# Fitting a nanobody to a pentapeptide repeat-containing protein

The starting design is a nanobody that sits against a helix and nearby loops of its target, a pentapeptide repeat-containing protein, using its three binding loops (CDR1, CDR2 and CDR3) and part of its framework. All structures and binding outcomes here are computed predictions, not laboratory measurements.

Target sequence: MDTDTVRHIDDPLYEKLRSENMAAFNAAKAKQSQLPSFAHGDFRGLDLRGMDAQGLDLSHAYFRGADLRGIDFSDTQMEGASIAGAKISGCFFPHHLHADEIVISLNHGTRMRYSTRK

Starting nanobody: QWQLVESGGGLVQAGGSLRLSCTASGFTISTYVMGWYRQTAGNEREWVALILTDGYTLYADSVKGRFTISRDNAKNTVYLQMNSLKPEDTAVYYCTALRLLRGAYVETYWGQGTPVTVSS

Predicted complex (target, then binder):
Amino acid sequence: MDTDTVRHIDDPLYEKLRSENMAAFNAAKAKQSQLPSFAHGDFRGLDLRGMDAQGLDLSHAYFRGADLRGIDFSDTQMEGASIAGAKISGCFFPHHLHADEIVISLNHGTRMRYSTRK
Amino acid sequence: QWQLVESGGGLVQAGGSLRLSCTASGFTISTYVMGWYRQTAGNEREWVALILTDGYTLYADSVKGRFTISRDNAKNTVYLQMNSLKPEDTAVYYCTALRLLRGAYVETYWGQGTPVTVSS
């Protein structure tokens, strides 16, 4: 799969995120037994504060300039995501994301790598 | 109190070399991502080189193959070896230390900068 391509997602759950309606997103998400993948998704510049991110696939997603403050991503797939210029204070990140990867992605937009780091 | 102190800047002829040093006091660099940025007149500060806590290095395309970042944790110092210098490398060079703290706060230290002028 081409990991540099922003994916066009046609899903009502995604549209709630695009409209920045986190109450509607969280309520709709809580009712679904299966969640769509938002891999490679475009979240640049969005205010996502209050999002229930548990169990979401946000791998390779783009968060440039997004407001992510306070979001708990500890059970979220985030490998390959980029967060250049995002607001991240108060976030929890998956434990297999090394802190260096988060810092360099925040500052430079690199894709955050899981794994091989100690 | 904490500080980063850069040294080694100055005037150099095109094709020449300089070695910048950055020594930390008040904290130990071993747990920080260390880096060099530069700023030319009228432009935003741009990334030059980074060295991660495990020694992995990253370079801006404009300096790859000419600049080398290294760290000496025992001396609490990070270096930038600049070879094959060009007039477009003329800038104020800043040392930085970055670390992600609890609560996803980025701890950041900046030096005051050391000017480098590359004459043709």
């Amino acid at each position: 799969m081409d990991t540099d391509t922003v994916r066009h997602i046609d899903d009502p759950l995604y549209e709630k995120l695009r409209s920045e309606n986190m109450a509607a997103f969280n309520a709709a998400k809580a009712k679904q037994s299966q969640l769509p993948s938002f891999a490679h998704g475009d979240f640049r510049g969005l205010d996502l504060r209050g999002m229930d991110a548990q169990g979401l696939d946000l791998s390779h997603a783009y968060f440039r300039g997004a407001d992510l403050r306070g979001i708990d991503f500890s059970d979220t797939q985030m490998e390959g995501a980029s967060i250049a210029g995002a607001k991240i204070s108060g976030c929890f990140f998956p434990h297999h994301l090394h802190a260096d990867e988060i810092v360099i992605s925040l500052n430079h937009g690199t894709r955050m790598r899981y794994s091989t780091r100690k | 109190q904490w500080q980063l102190v850069e040294s080694g800047g100055g005037l150099v002829q095109a094709g020449g070399s300089l070695r910048l040093s950055c020594t930390a006091s008040g904290f130990t660099i071993s747990t920080y991502v260390m880096g060099w940025y530069r700023q030319t007149a009228g432009n935003e500060r741009e990334w030059v080189a980074l060295i991660l806590t495990d020694g992995y290095t990253l370079y801006a395309d404009s300096v790859k193959g000419r600049f080398t970042i290294s760290r000496d944790n025992a001396k609490n110092t990070v270096y930038l070896q600049m070879n094959s210098l060009k007039p477009e490398d003329t800038a104020v060079y800043y040392c930085t230390a970055l670390r992600l703290l609890r609560g996803a706060y980025v701890e950041t230290y900046w030096g005051q900068g050391t000017p480098v002028t590359v004459s043709s």

Numbering runs sequentially along each chain, not by an antibody scheme. The nanobody's Tyr37 and Trp47 meet target His108, while its Leu50 and Leu52 cover target Ile104. Its Val33, Leu52 and Thr53 gather around target Asp100, and its Asp54 and Tyr56 reach target Arg117 and Arg113, respectively. In CDR3, Leu98 and Leu100 lie against the helix, and Gly103, Ala104 and Tyr105 follow the target loop from Ile88 to Gly90.

Each step makes one swap in the working design, the best nanobody so far.

## 1. Leu100Ile

Is Leu100Ile, in CDR3, a good idea or a bad idea for binding? A bad idea; predicted binding drops.

Leucine rests against target Ala99, Ile102 and Val103, and isoleucine loses touch with Val103. The two are equal in size, but isoleucine branches nearer the backbone, so shape probably matters here. Leu100 stays.

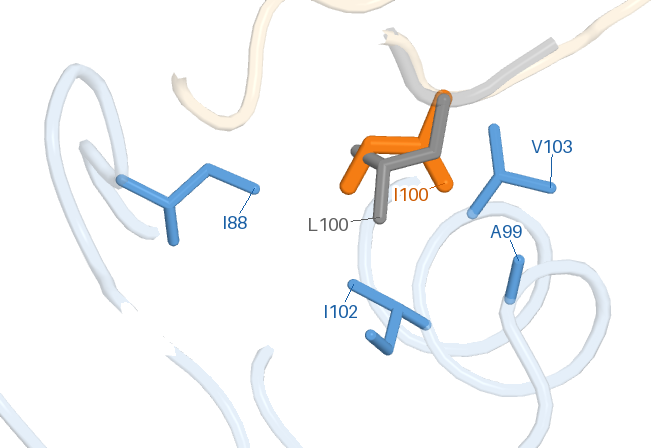
Leu100Ile near target Ile88, Ala99, Ile102 and Val103, with the old side chain gray, the new one orange and target residues blue. Each close-up shows one of several predicted models, with close polar atoms joined by dashes; the text counts only contacts that most of the models share.

## 2. Tyr56Arg

Would Tyr56Arg, in CDR2, be a gain or a loss for binding? A predicted loss.

Tyrosine lies against target Arg113, whereas arginine only grazes target Asp100 and Ile104, and the nanobody shifts. Its Tyr37 leaves target His108 for Asn107, its Val33 picks up target Ala99 and Val103, and its Asp54 loses a salt bridge to target Arg117. Repulsion from Arg113 may contribute. Tyr56 stays.

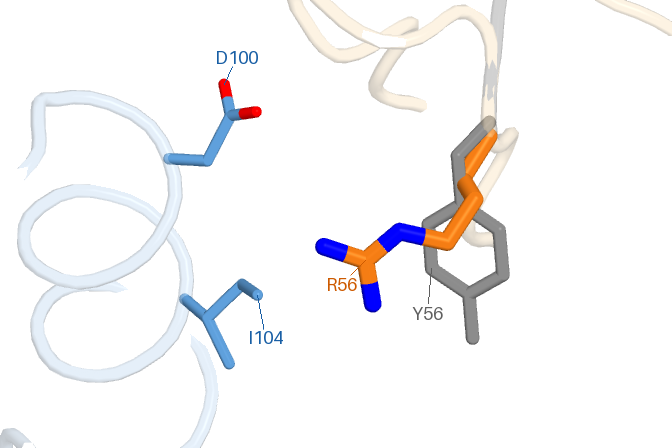
Tyr56Arg near target Asp100 and Ile104, with the old binder laid onto the new pose.

## 3. Leu58Trp

What does Leu58Trp, in CDR2, do to the interaction? Nothing notable; the modelled interaction holds.

Leucine just brushes target Ile104. The much larger tryptophan settles against both Ile104 and Thr110 of the target, yet covering more surface brings no clear benefit. The working design keeps Leu58.

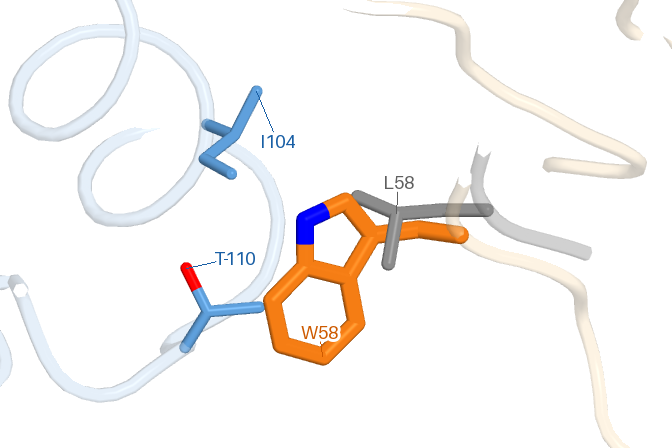
Leu58Trp beside target Ile104 and Thr110.

## 4. Leu98Gln

How about Leu98Gln in CDR3, good idea or bad? Good idea; predicted affinity rises.

Leucine leans on target Val103. Glutamine keeps that contact and adds a hydrogen bond to target Asn107. It likely suits a spot where nonpolar and polar surfaces meet, offering its carbon stem to one and its amide to the other. Gln98 joins the working design.

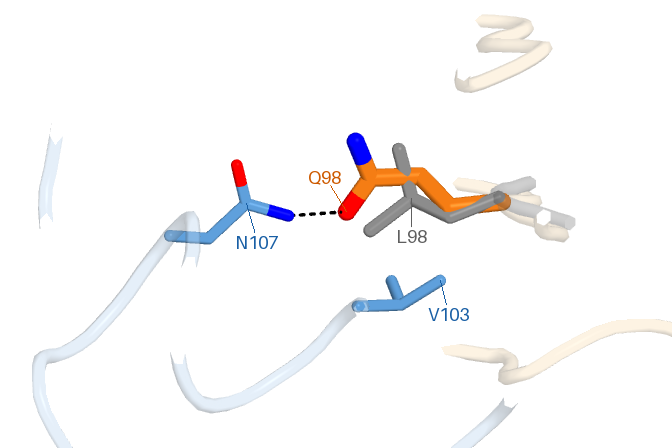
Leu98Gln beside target Val103 and Asn107.

## 5. Leu100Ile

With Gln98 in place, would Leu100Ile be a gain or a loss? A large predicted loss.

In this working design, leucine touches target Ala99 and Ile102. With isoleucine, the nanobody cannot be placed reliably, so there are no new contacts to interpret. The result agrees with step 1 in suggesting a preference for leucine's shape, and Leu100 stays.

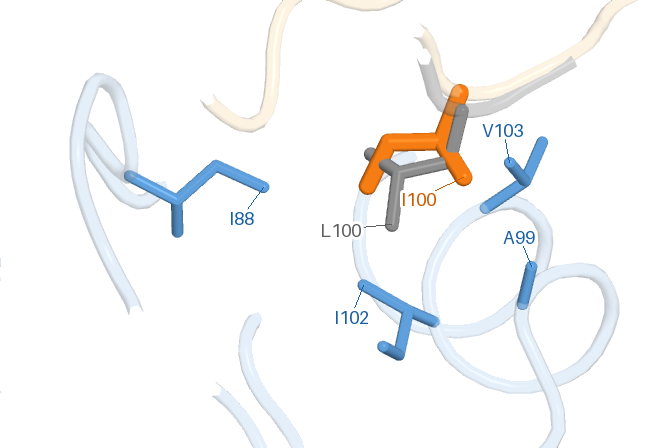
Leu100Ile among target Ile88, Ala99, Ile102 and Val103.

## 6. Ala104Tyr

What does Ala104Tyr, in CDR3, do to the interaction? It is predicted to loosen it.

Alanine fits against target Ile88 and Ser89, while tyrosine keeps only Ser89. The backbone hydrogen bond from binder Gly103 to target Gly90 disappears. Contacts along the helix also rearrange, with binder Gln98 giving up target Val103 and gaining a hydrogen bond to His108. Tyrosine seems hard to accommodate, and Ala104 stays.

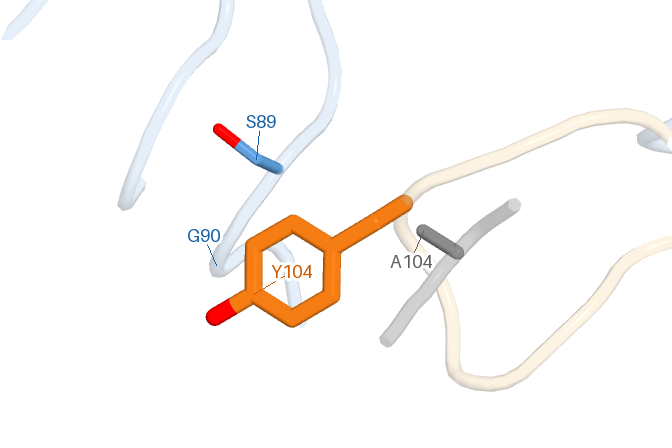
Ala104Tyr near target Ser89 and Gly90, with the old binder laid onto the new pose.

## 7. Tyr56Arg

Is Tyr56Arg a good or bad idea now that the nanobody carries Gln98? Neither, really. Predicted binding holds steady.

Like tyrosine, arginine here lies against target Arg113, and it adds a salt bridge to target Glu101. However, it brings positive charge close to Arg113, and binder Asp54 loses its bridge to target Arg117. These effects plausibly cancel. The swap is set aside.

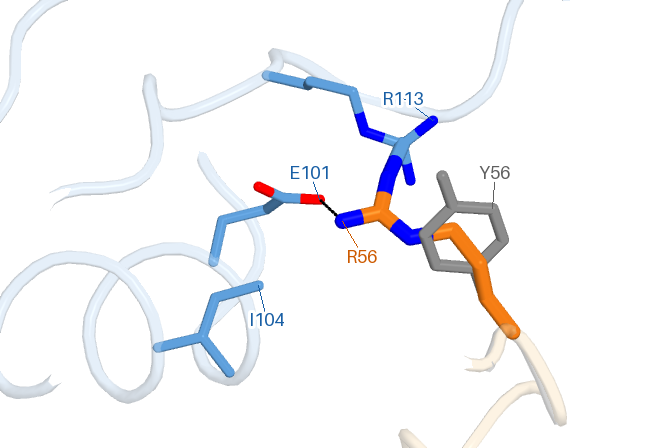
Tyr56Arg near target Glu101, Ile104 and Arg113.

## 8. Arg99Tyr

Would Arg99Tyr, in CDR3, be a gain or a loss for binding? A large loss, by the prediction.

Arginine makes only glancing contact with target Val103, yet the tyrosine variant has no dependable placement on the target. So faint a contact does not explain the result; perhaps arginine helps shape CDR3. Arg99 stays.

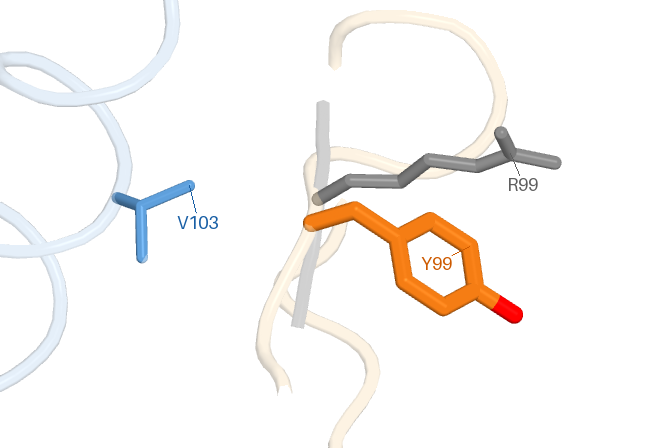
Arg99Tyr beside target Val103.

## 9. Thr31Asp

What does Thr31Asp, in CDR1, do to the interaction? Very little; computed binding is about the same.

Neither threonine nor aspartate keeps a consistent contact with the target, so the added negative charge has no evident partner. The working design keeps Thr31.

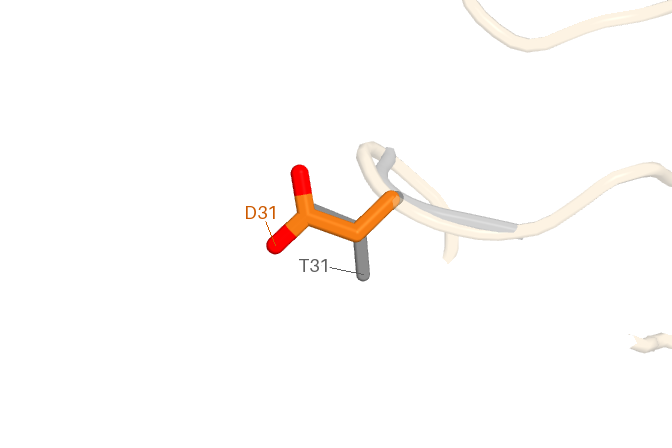
Thr31Asp, with no target residue close enough to be drawn.

## 10. Val106Ile

Val106Ile in CDR3: good idea or bad idea? Neither; predicted affinity stays about level.

Valine skims target Leu106, and isoleucine, one carbon larger, rests against it more fully. The nonpolar pairing is chemically reasonable, but as in step 3, extra contact brings no clear advantage. The binder keeps Val106.

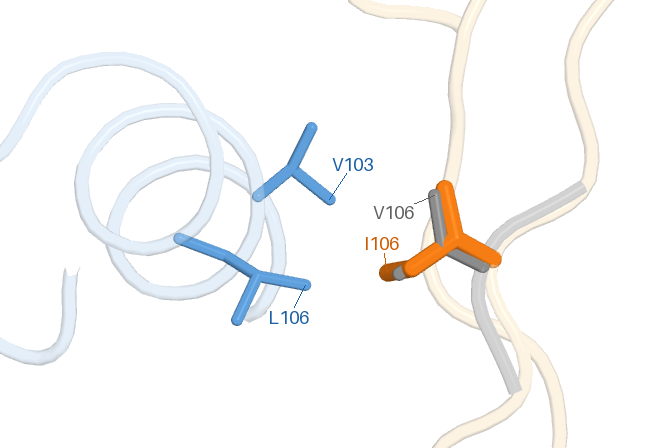
Val106Ile beside target Val103 and Leu106.

## 11. Leu100Gln

Would binding gain or lose from Leu100Gln? It is predicted to lose heavily.

Leucine sits on the nonpolar side chains of target Ala99 and Ile102. With glutamine, the nanobody's position becomes too uncertain to read contacts from. A polar amide probably suits this patch poorly, and the isoleucine results suggest that being nonpolar is not enough either. Leu100 stays.

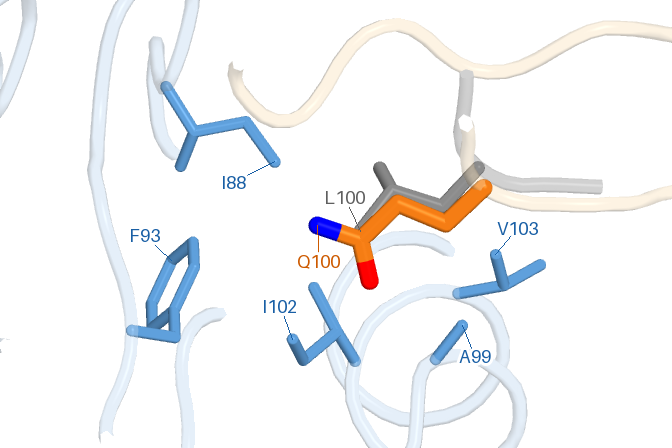
Leu100Gln among target Ile88, Phe93, Ala99, Ile102 and Val103.

## 12. Ala104Phe

What happens to the interaction with Ala104Phe? Nothing notable; its predicted strength holds.

Phenylalanine keeps alanine's contacts with target Ile88 and Ser89 and extends to Cys91 and Phe93. Among other changes, binder Asp54 gains a salt bridge to target Arg113, while binder Gly103 loses its backbone bond to target Gly90. The ring seems to cost about as much as it earns. Ala104 stays.

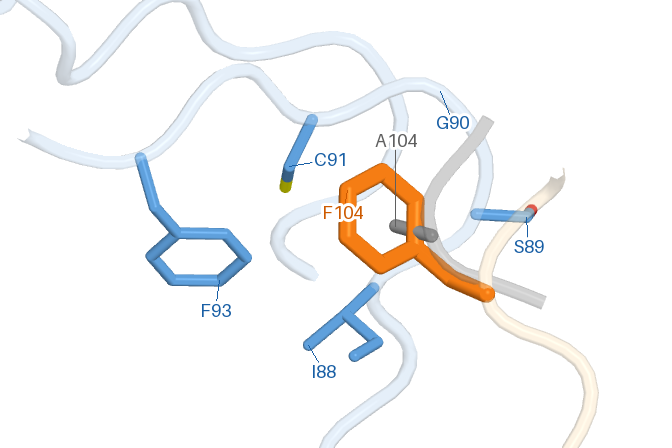
Ala104Phe beside target Ile88, Ser89, Gly90, Cys91 and Phe93.

## 13. Arg99Ile

Is Arg99Ile a good idea or a bad one? A bad one; modelled binding weakens.

Both side chains merely graze target Val103, but farther along CDR3, Ala104 loses contact with target Ser89. Together with the tyrosine result, this hints that arginine supports the loop's conformation, though the contacts do not show how. Arg99 stays.

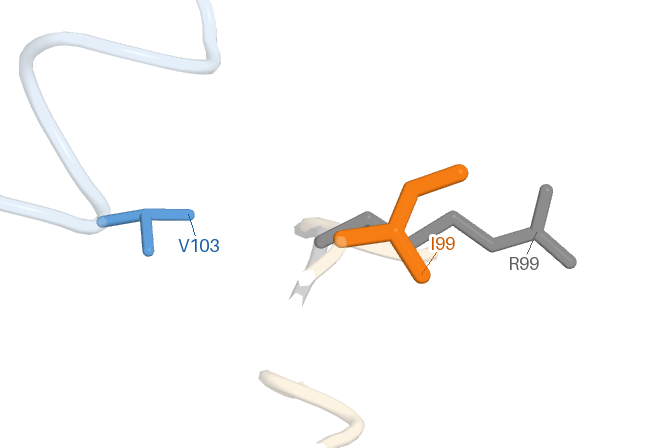
Arg99Ile beside target Val103.

## 14. Val33Leu

Would Val33Leu, in CDR1, be a gain or a loss? A predicted gain.

Valine touches target Asp100. The longer leucine keeps that contact and also reaches target Ile104, already a partner of the binder's Leu50 and Leu52. It probably fills out this nonpolar cluster and shields it better from water. Leu33 joins Gln98 in the working design.

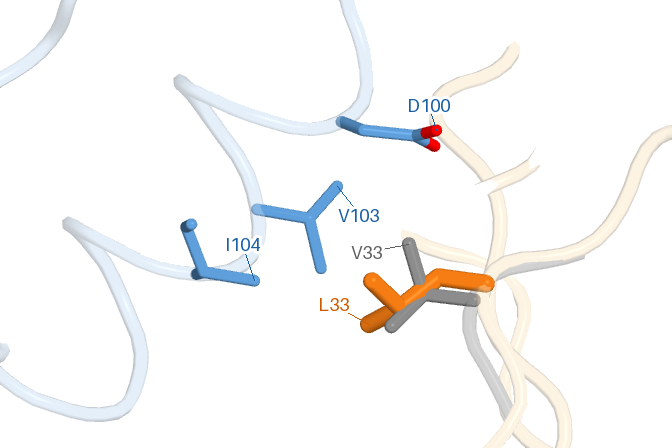
Val33Leu near target Asp100, Val103 and Ile104.

## 15. Tyr56Glu

What does Tyr56Glu do to the interaction? It is predicted to tighten it.

In this working design, tyrosine lies against target Arg113 and hydrogen-bonds to it. Glutamate forms a salt bridge with that arginine instead. The attraction apparently outweighs both the nearby negative charge of target Glu101 and the contacts lost from binder Leu33 to target Asp100 and from binder Leu100 to target Val103. Glu56 is carried forward.

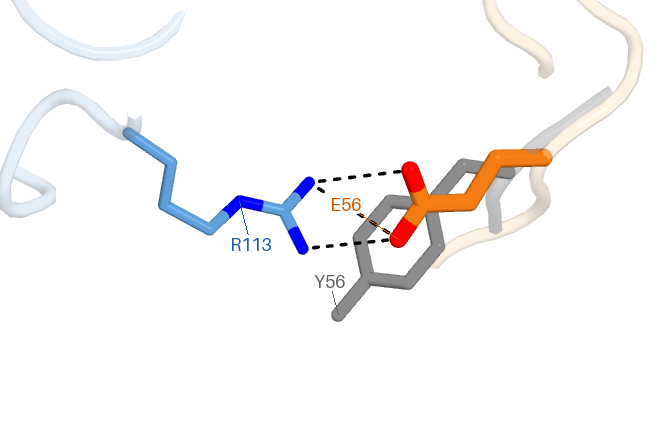
Tyr56Glu beside target Arg113.

## 16. Ala104Tyr

With Leu33 and Glu56 added, is Ala104Tyr a good or bad idea? A bad idea; predicted binding drops sharply.

Alanine touches target Ile88, Ser89 and Cys91. Tyrosine gives up Ser89 but reaches Phe93 and Ile102, and binder Leu100 regains target Val103. These contacts do not explain so large a drop. Since phenylalanine is tolerated in an earlier design, tyrosine's hydroxyl may be the burden. Ala104 stays.

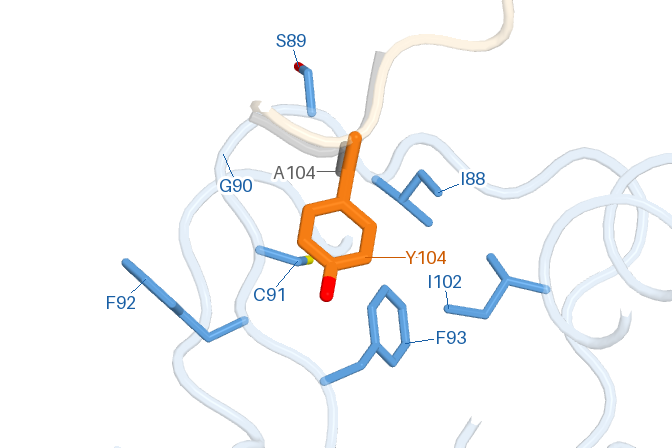
Ala104Tyr beside the target's Ile88 to Phe93 stretch and Ile102.

## 17. Thr53Arg

Would Thr53Arg, in CDR2, be a gain or a loss for binding? Neither one, by the prediction.

Threonine sits against target Asp100 with both backbone and side-chain hydrogen bonds. Arginine keeps the backbone bond and replaces the other with a salt bridge, while binder Leu100 regains target Val103. Exchanging a short polar link for a flexible charged one appears to be an even trade. Thr53 stays.

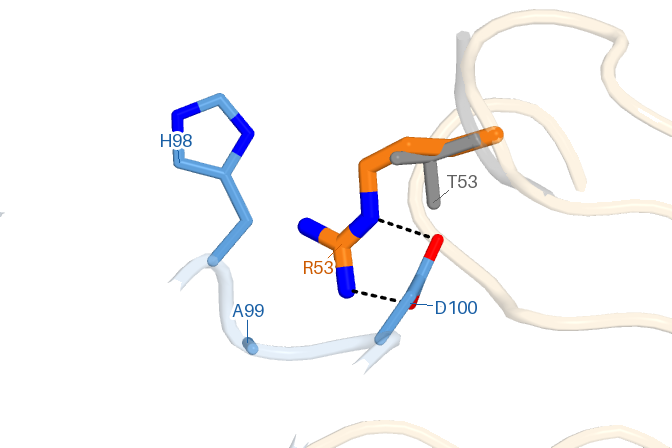
Thr53Arg near target His98, Ala99 and Asp100.

## What this target wants from a binder

The best design overall carries Val33Leu, Tyr56Glu and Leu98Gln. It is predicted to bind far better than the starting nanobody, although confidence in its modelled interface is only moderate.

Final nanobody: QWQLVESGGGLVQAGGSLRLSCTASGFTISTYLMGWYRQTAGNEREWVALILTDGETLYADSVKGRFTISRDNAKNTVYLQMNSLKPEDTAVYYCTAQRLLRGAYVETYWGQGTPVTVSS

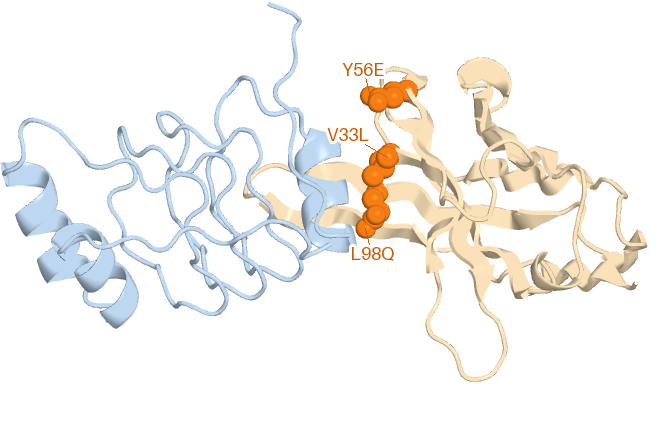
The whole final complex, with the target pale blue, the binder pale orange and the side chains from Val33Leu, Tyr56Glu and Leu98Gln as orange spheres.

The predictions favor well-fitted nonpolar side chains along the target helix: leucines at binder positions 33, 50 and 52 around target Ile104, and Leu100 on target Ala99 and Ile102. Around that core they favor matched polar partners, with binder Gln98 bonding to target Asn107 and binder Glu56 pairing with target Arg113.

Other contacts persist from the start. Binder Thr53 holds target Asp100, a job arginine does about equally well. The binder's Tyr37 and Trp47 meet target His108, its Asp54 pairs with target Arg117, and its Gly103 bonds to the backbone of target Gly90, though no swap tests those positions directly.

The predictions argue against isoleucine or glutamine at binder position 100, and against tyrosine at 104, where alanine suffices and phenylalanine is tolerated. Arginine at 56 is neutral at best. They also favor keeping Arg99 over tyrosine or isoleucine, even though it hardly meets the target. Extra bulk at binder positions 58 and 106 adds contact without a clear predicted gain, so a side chain's fit and chemistry appear to matter more than how much surface it touches.